Client: Which surface of the target, UPF0102 protein SAMN05421779_104404 from Rhodospirillales, does this nanobody cover?

Target: MIETPPTADSKGRRAENVAALTLRFLGWQIEARRFTSGRGSGAGEVDLVARKGPVLAFIEVKARPTTTEALEAVTADQRQRIARAAEGWIAKHPSDAQAQIRFDVIAVPASGRPLHLADAWRPEPEDSAKPRERWRGFAQNT

Starting nanobody: EVQLVESGGGLVQAGGSLRLSCVASGITISGRYTAWYRQPPGNERDWVATILKGKTYYADSVKGRFTVSRDNAKNTLYLQMNSLEPEDTATYYCWDLRSMIWGQGTLVTVSS

Consultant: It covers a helical stretch from A83 to Q98, the strand residues I101 and F103, and a loop around P123. Numbering runs sequentially along each chain, not by an antibody scheme. All structures and binding effects here are computed rather than measured.

Client: The first trial is L52G+S99E. The binder's L52, in CDR2, rests against the target's E87, I90 and A91, while S99, in CDR3, grazes P123. Does the pair hurt binding?

Consultant: Yes, predicted binding falls sharply, and no reliable pose emerges. Glycine removes a hydrophobic contact and glutamate adds charge near an acidic target loop, so either could be responsible.

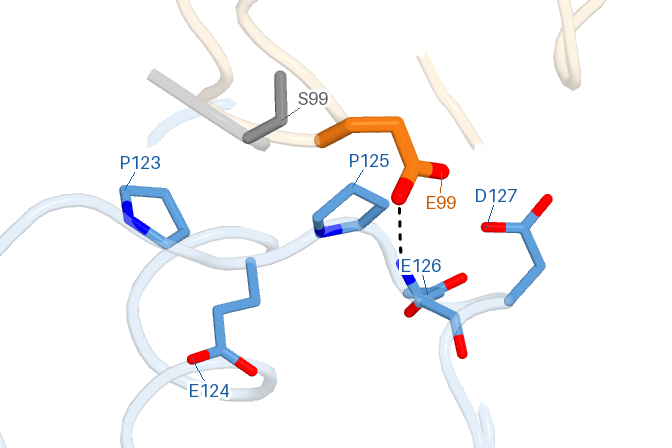
S99E is shown near the target's P123, E124 and E126, with the old side chain gray, the new one orange and target residues blue. In every panel, a dashed line is a polar contact in that particular model; a bond that most other predictions lack is treated as absent in the text.

Client: Y57, in CDR2, lies against the target's P94 and A97. Would Y57E+S99D bind less well than the current lead, our starting design?

Consultant: Yes, far less well in the model, with no dependable placement. A carboxylate is a poor substitute for a ring on that nonpolar patch, though S99D may share the blame.

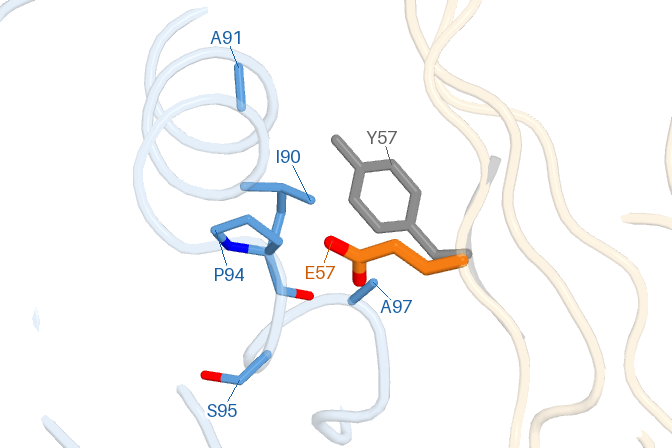
Y57E is laid onto the earlier pose, near the target's I90, P94 and A97.

Client: Y33, in CDR1, contacts the target's E87, I90 and I101. It has a backbone hydrogen bond with E87 and also bonds to the backbone of A97. Is binding better after Y33N, or not?

Consultant: It is predicted to be much worse, and the pose is uncertain. Asparagine can hydrogen-bond, but is probably too short and polar to replace the ring.

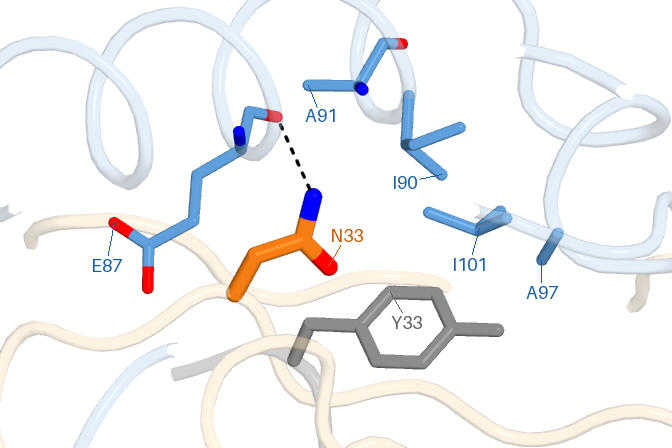
Y33N is shown with the target's E87, I90, A97 and I101.

Client: Could Y33I, at the same spot, boost affinity?

Consultant: No, it likely reduces binding greatly, and the model finds no convincing complex. Hydrophobicity alone seems insufficient, as isoleucine lacks tyrosine's reach and hydroxyl.

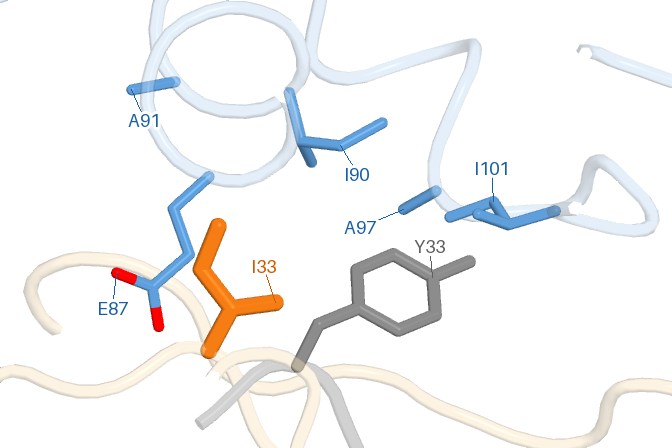
Y33I is shown beside the target's E87, I90 and I101.

Client: Y33F keeps that ring. Is it better, worse or the same as the current lead?

Consultant: Far worse by prediction, with no settled pose. Only the hydroxyl is missing, which suggests that its hydrogen bond, probably the one to the target's A97 backbone, is important.

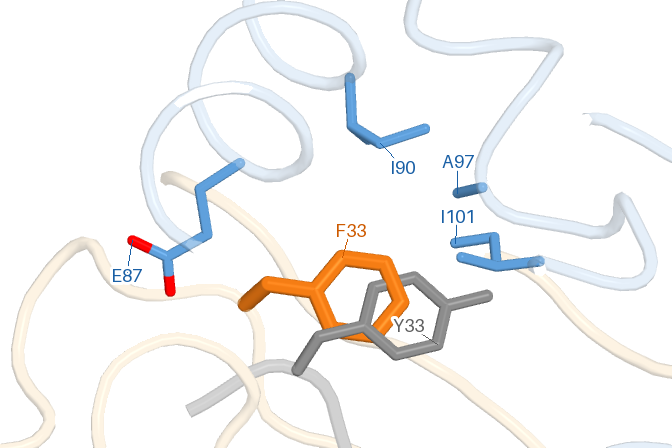
Y33F is shown with the target's I90, A97 and I101.

Client: The binder's L97, in CDR3, nestles against the target's A83, A86, I101 and F103. True or false: L97D would outperform the current lead.

Consultant: False, it is expected to underperform badly and has no trustworthy pose. Burying a charge among those nonpolar side chains would mean shedding water with nothing to compensate.

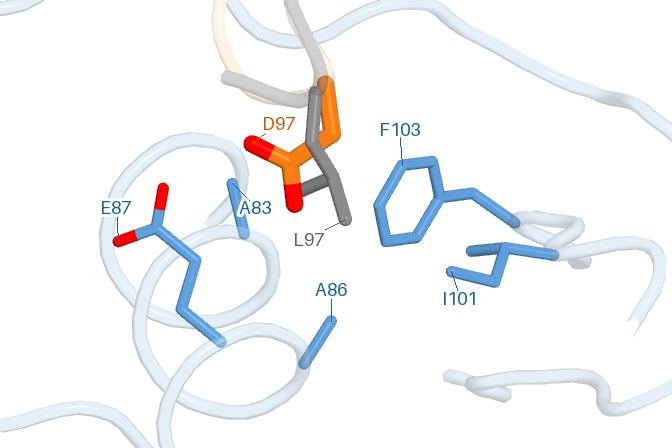
L97D is laid onto the earlier pose, among the target's A83, A86, I101 and F103.

Client: Back at the tyrosine touching the target's I90 and I101, does Y33V hurt binding?

Consultant: Yes, severely in the prediction, leaving the placement unresolved. Valine is small and, like isoleucine and phenylalanine, has no side-chain group that could bond to the target's backbone.

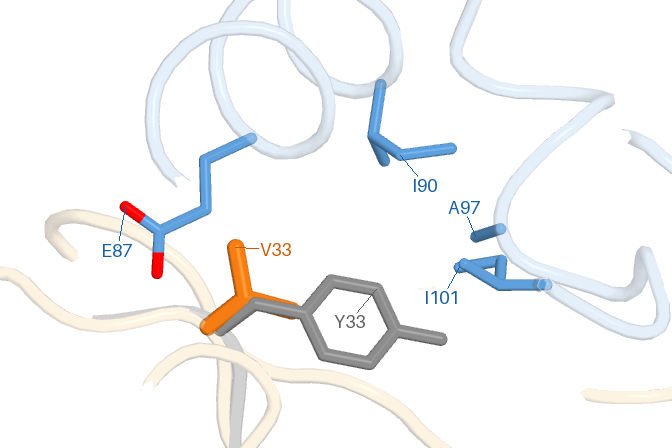
Y33V is laid onto the earlier pose, near the target's E87, I90, A97 and I101.

Client: Would Y57Q, replacing the ring against the target's P94 and A97, bind less well than the current lead?

Consultant: Yes, computed binding is much weaker, with no credible pose. Since even a neutral replacement costs so much, the broad aromatic face probably matters.

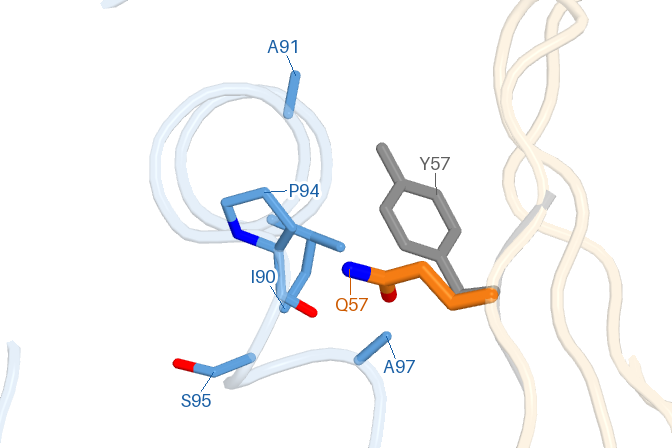
Y57Q is laid onto the earlier pose, beside the target's P94 and A97.

Client: R32, in CDR1, only brushes the target's E87. Is binding better after R32Y, or not?

Consultant: Not better; it is predicted to be about level. The binder adopts a different pose, where Y32 hydrogen-bonds to the target's A83 backbone and contacts A83, E87, I101, F103 and P123. This may simply trade one arrangement for a comparable one, and the mutation is not kept.

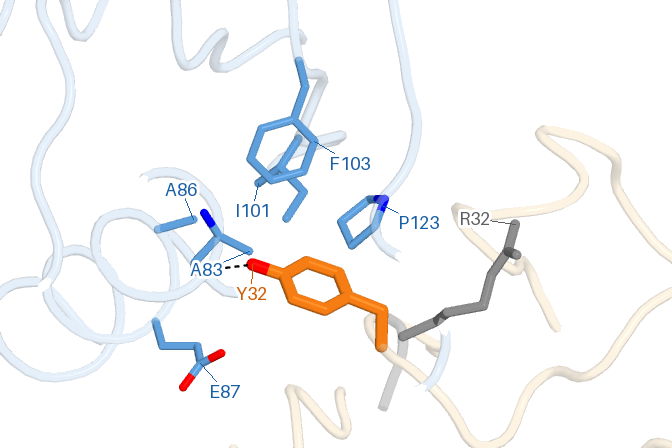
R32Y is shown with the old binder laid onto the new pose, near the target's A83, E87, I101 and F103.

Client: Could Y33F+S99Q boost affinity? It alters the tyrosine bonded to the target's A97 and the serine skimming P123.

Consultant: No, it likely weakens binding greatly, and no firm pose appears. Y33F does that alone, so glutamine evidently offers no rescue.

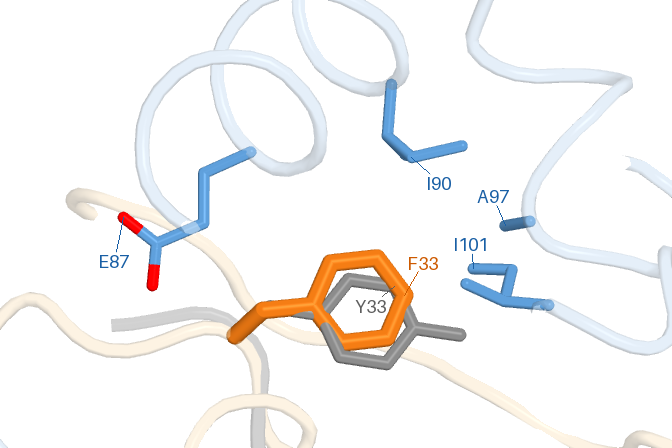
Y33F is shown near the target's E87, I90, A97 and I101.

Client: Y33I+L97N changes both binder residues that lean on the target's I101. Is it better, worse or the same?

Consultant: Much worse in the model, without a reliable pose. Y33I alone could account for that. Asparagine seems ill suited to the leucine's greasy site, but this trial cannot separate its effect.

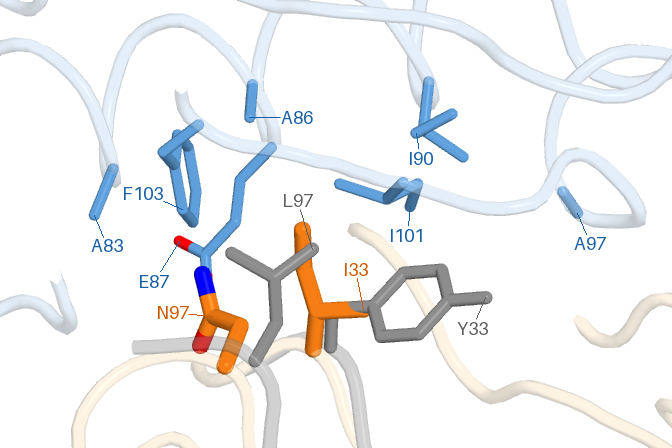
Y33I+L97N is laid onto the earlier pose, by the target's A86, I90, I101 and F103.

Client: I27, in CDR1, has no lasting contact with the target. True or false: I27Y would outperform the current lead.

Consultant: False, it is predicted to underperform. The pose shifts, yet Y27 makes no consistent contact either, so the contacts don't explain the loss.

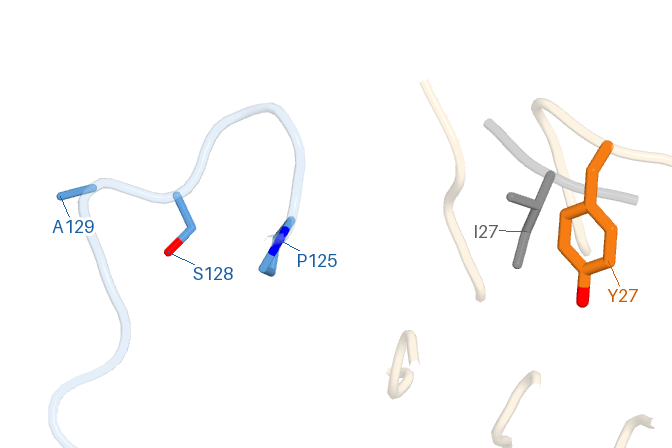
I27Y is shown with the target's P125, S128 and A129.

Client: G26, in CDR1, makes no regular contact, and T50, in CDR2, just reaches the target's A97. Does G26R+T50Y hurt binding?

Consultant: Yes, modelled binding declines. R26 finds no steady partner, while Y50 meets the target's I90 and A97. The pose shifts and the binder's L97 gains contact with E87, but Y33 loses its hydrogen bond to A97 and Y57 loses touch with that residue. The new ring may crowd its neighbours, though neither mutation is tried alone.

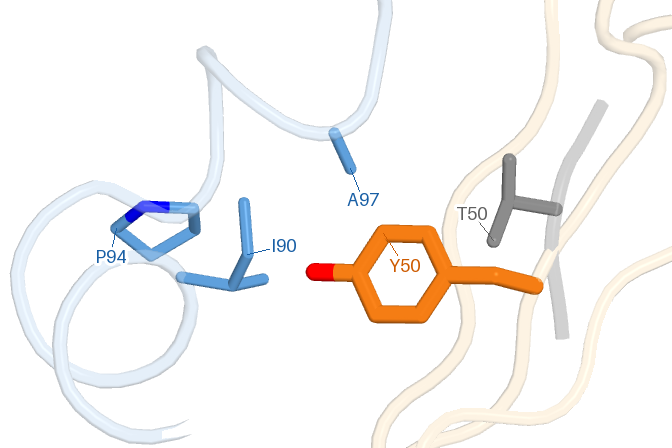
T50Y is shown beside the target's I90, P94 and A97.

Client: L52 sits on the target's E87, I90 and A91, while G54, also in CDR2, has no stable contact. Would L52Y+G54D bind less well than the current lead?

Consultant: No, it is predicted to bind far better, and becomes the current lead. Y52 contacts I90, and D54 has no steady partner. In a shifted pose, the binder's Y33, Y57 and R45 gain contact with the target's A97, Q98 and R122, respectively. Y33 gives up its packing and backbone bond with E87, and the binder's W47 leaves A97. The new seating may explain the gain, but neither mutation can be credited alone.

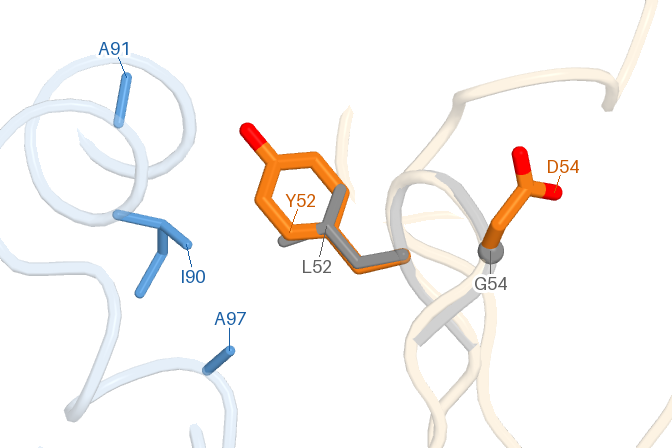
L52Y+G54D is shown with the old binder laid onto the new pose, near the target's I90, A91 and A97.

Client: That Y52 now rests on the target's I90. Is binding better after Y52F, or not?

Consultant: Better, the prediction says, so the current lead now carries F52 and D54. F52 contacts the target's E87, I90 and A91, and Y33 regains its backbone bond with E87. Dropping the hydroxyl probably lets the ring settle more snugly against the helix.

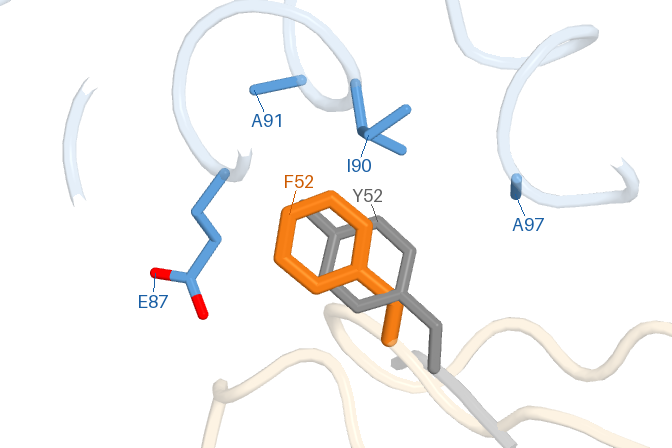
Y52F is shown against the target's E87, I90 and A91.

Client: K53, in CDR2, lightly touches the target's A91. Could K53F boost affinity?

Consultant: No, binding likely stays level, and the lysine remains. F53 makes no persistent contact, so the ring seems to have nothing to rest on.

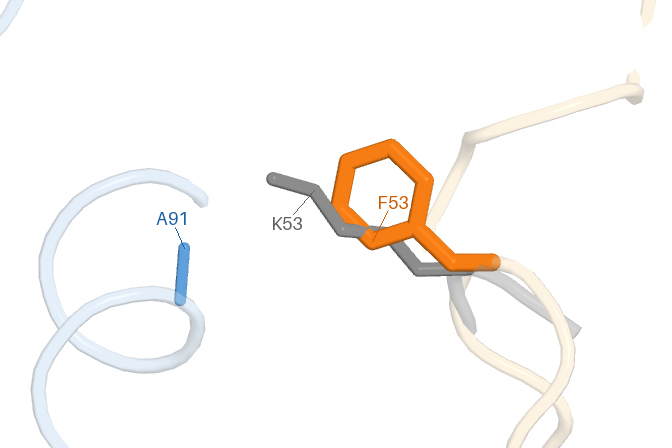
K53F is shown near the target's A91.

Client: In the current lead, M100 of CDR3 lies against the target's I82, A83, F103 and W121. Is M100D better, worse or the same?

Consultant: Far worse, as computed. The pose shifts and D100 holds no steady contact. A short, charged side chain presumably cannot fill the hydrophobic site that flexible methionine occupies.

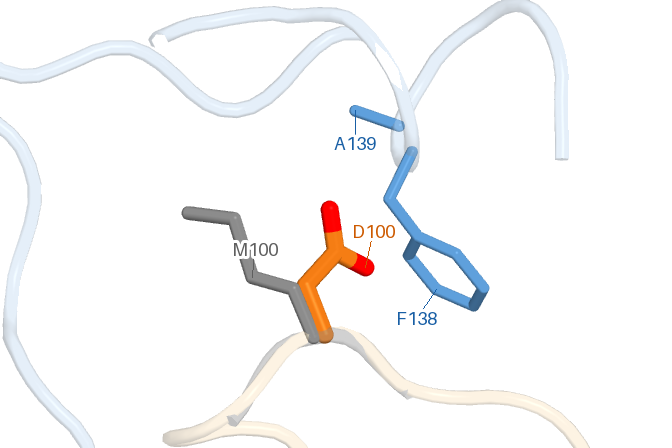
M100D is shown with the old binder laid onto the new pose, alongside the target's F138 and A139.

Client: Which design is best overall?

Consultant: The one carrying L52F+G54D. It is predicted to bind far better than the start, with a confidently modelled interface.

Its sequence is: EVQLVESGGGLVQAGGSLRLSCVASGITISGRYTAWYRQPPGNERDWVATIFKDKTYYADSVKGRFTVSRDNAKNTLYLQMNSLEPEDTATYYCWDLRSMIWGQGTLVTVSS

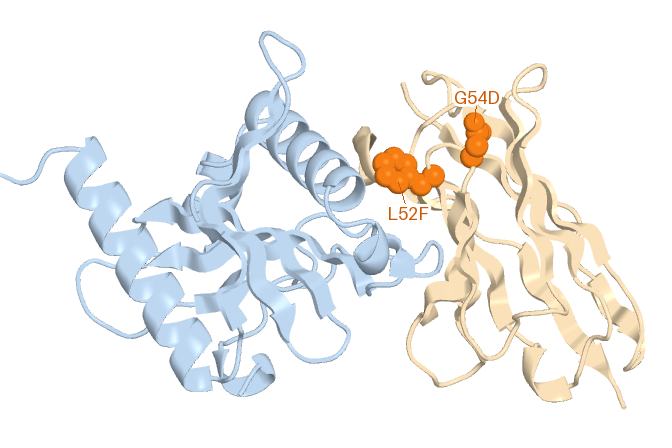
The whole final complex shows the target pale blue, the binder pale orange and the side chains changed from the start as orange spheres.

Client: So what does this target want from a binder?

Consultant: The predictions favor broad nonpolar coverage with well-placed hydrogen bonds. On the binder, they favor tyrosine at 33, contacting the target's I90 and I101 and bonding to the A97 backbone. They prefer phenylalanine to tyrosine at 52, against the E87 to A91 stretch, and tyrosine to glutamine at 57, beside the target's A97 and Q98. D54 accompanies the gain, but its own role is unknown.

In CDR3, they favor hydrophobic L97 and M100 over the patch around the target's F103. The binder's R98 forms a salt bridge with E87, and its W47, W95 and W102 add packing, though no trial varies these.

Avoid replacing Y33, even with phenylalanine, or putting aspartate at binder positions 97 or 100. Extra aromatic rings at 27, 32 or 53 bring no predicted benefit.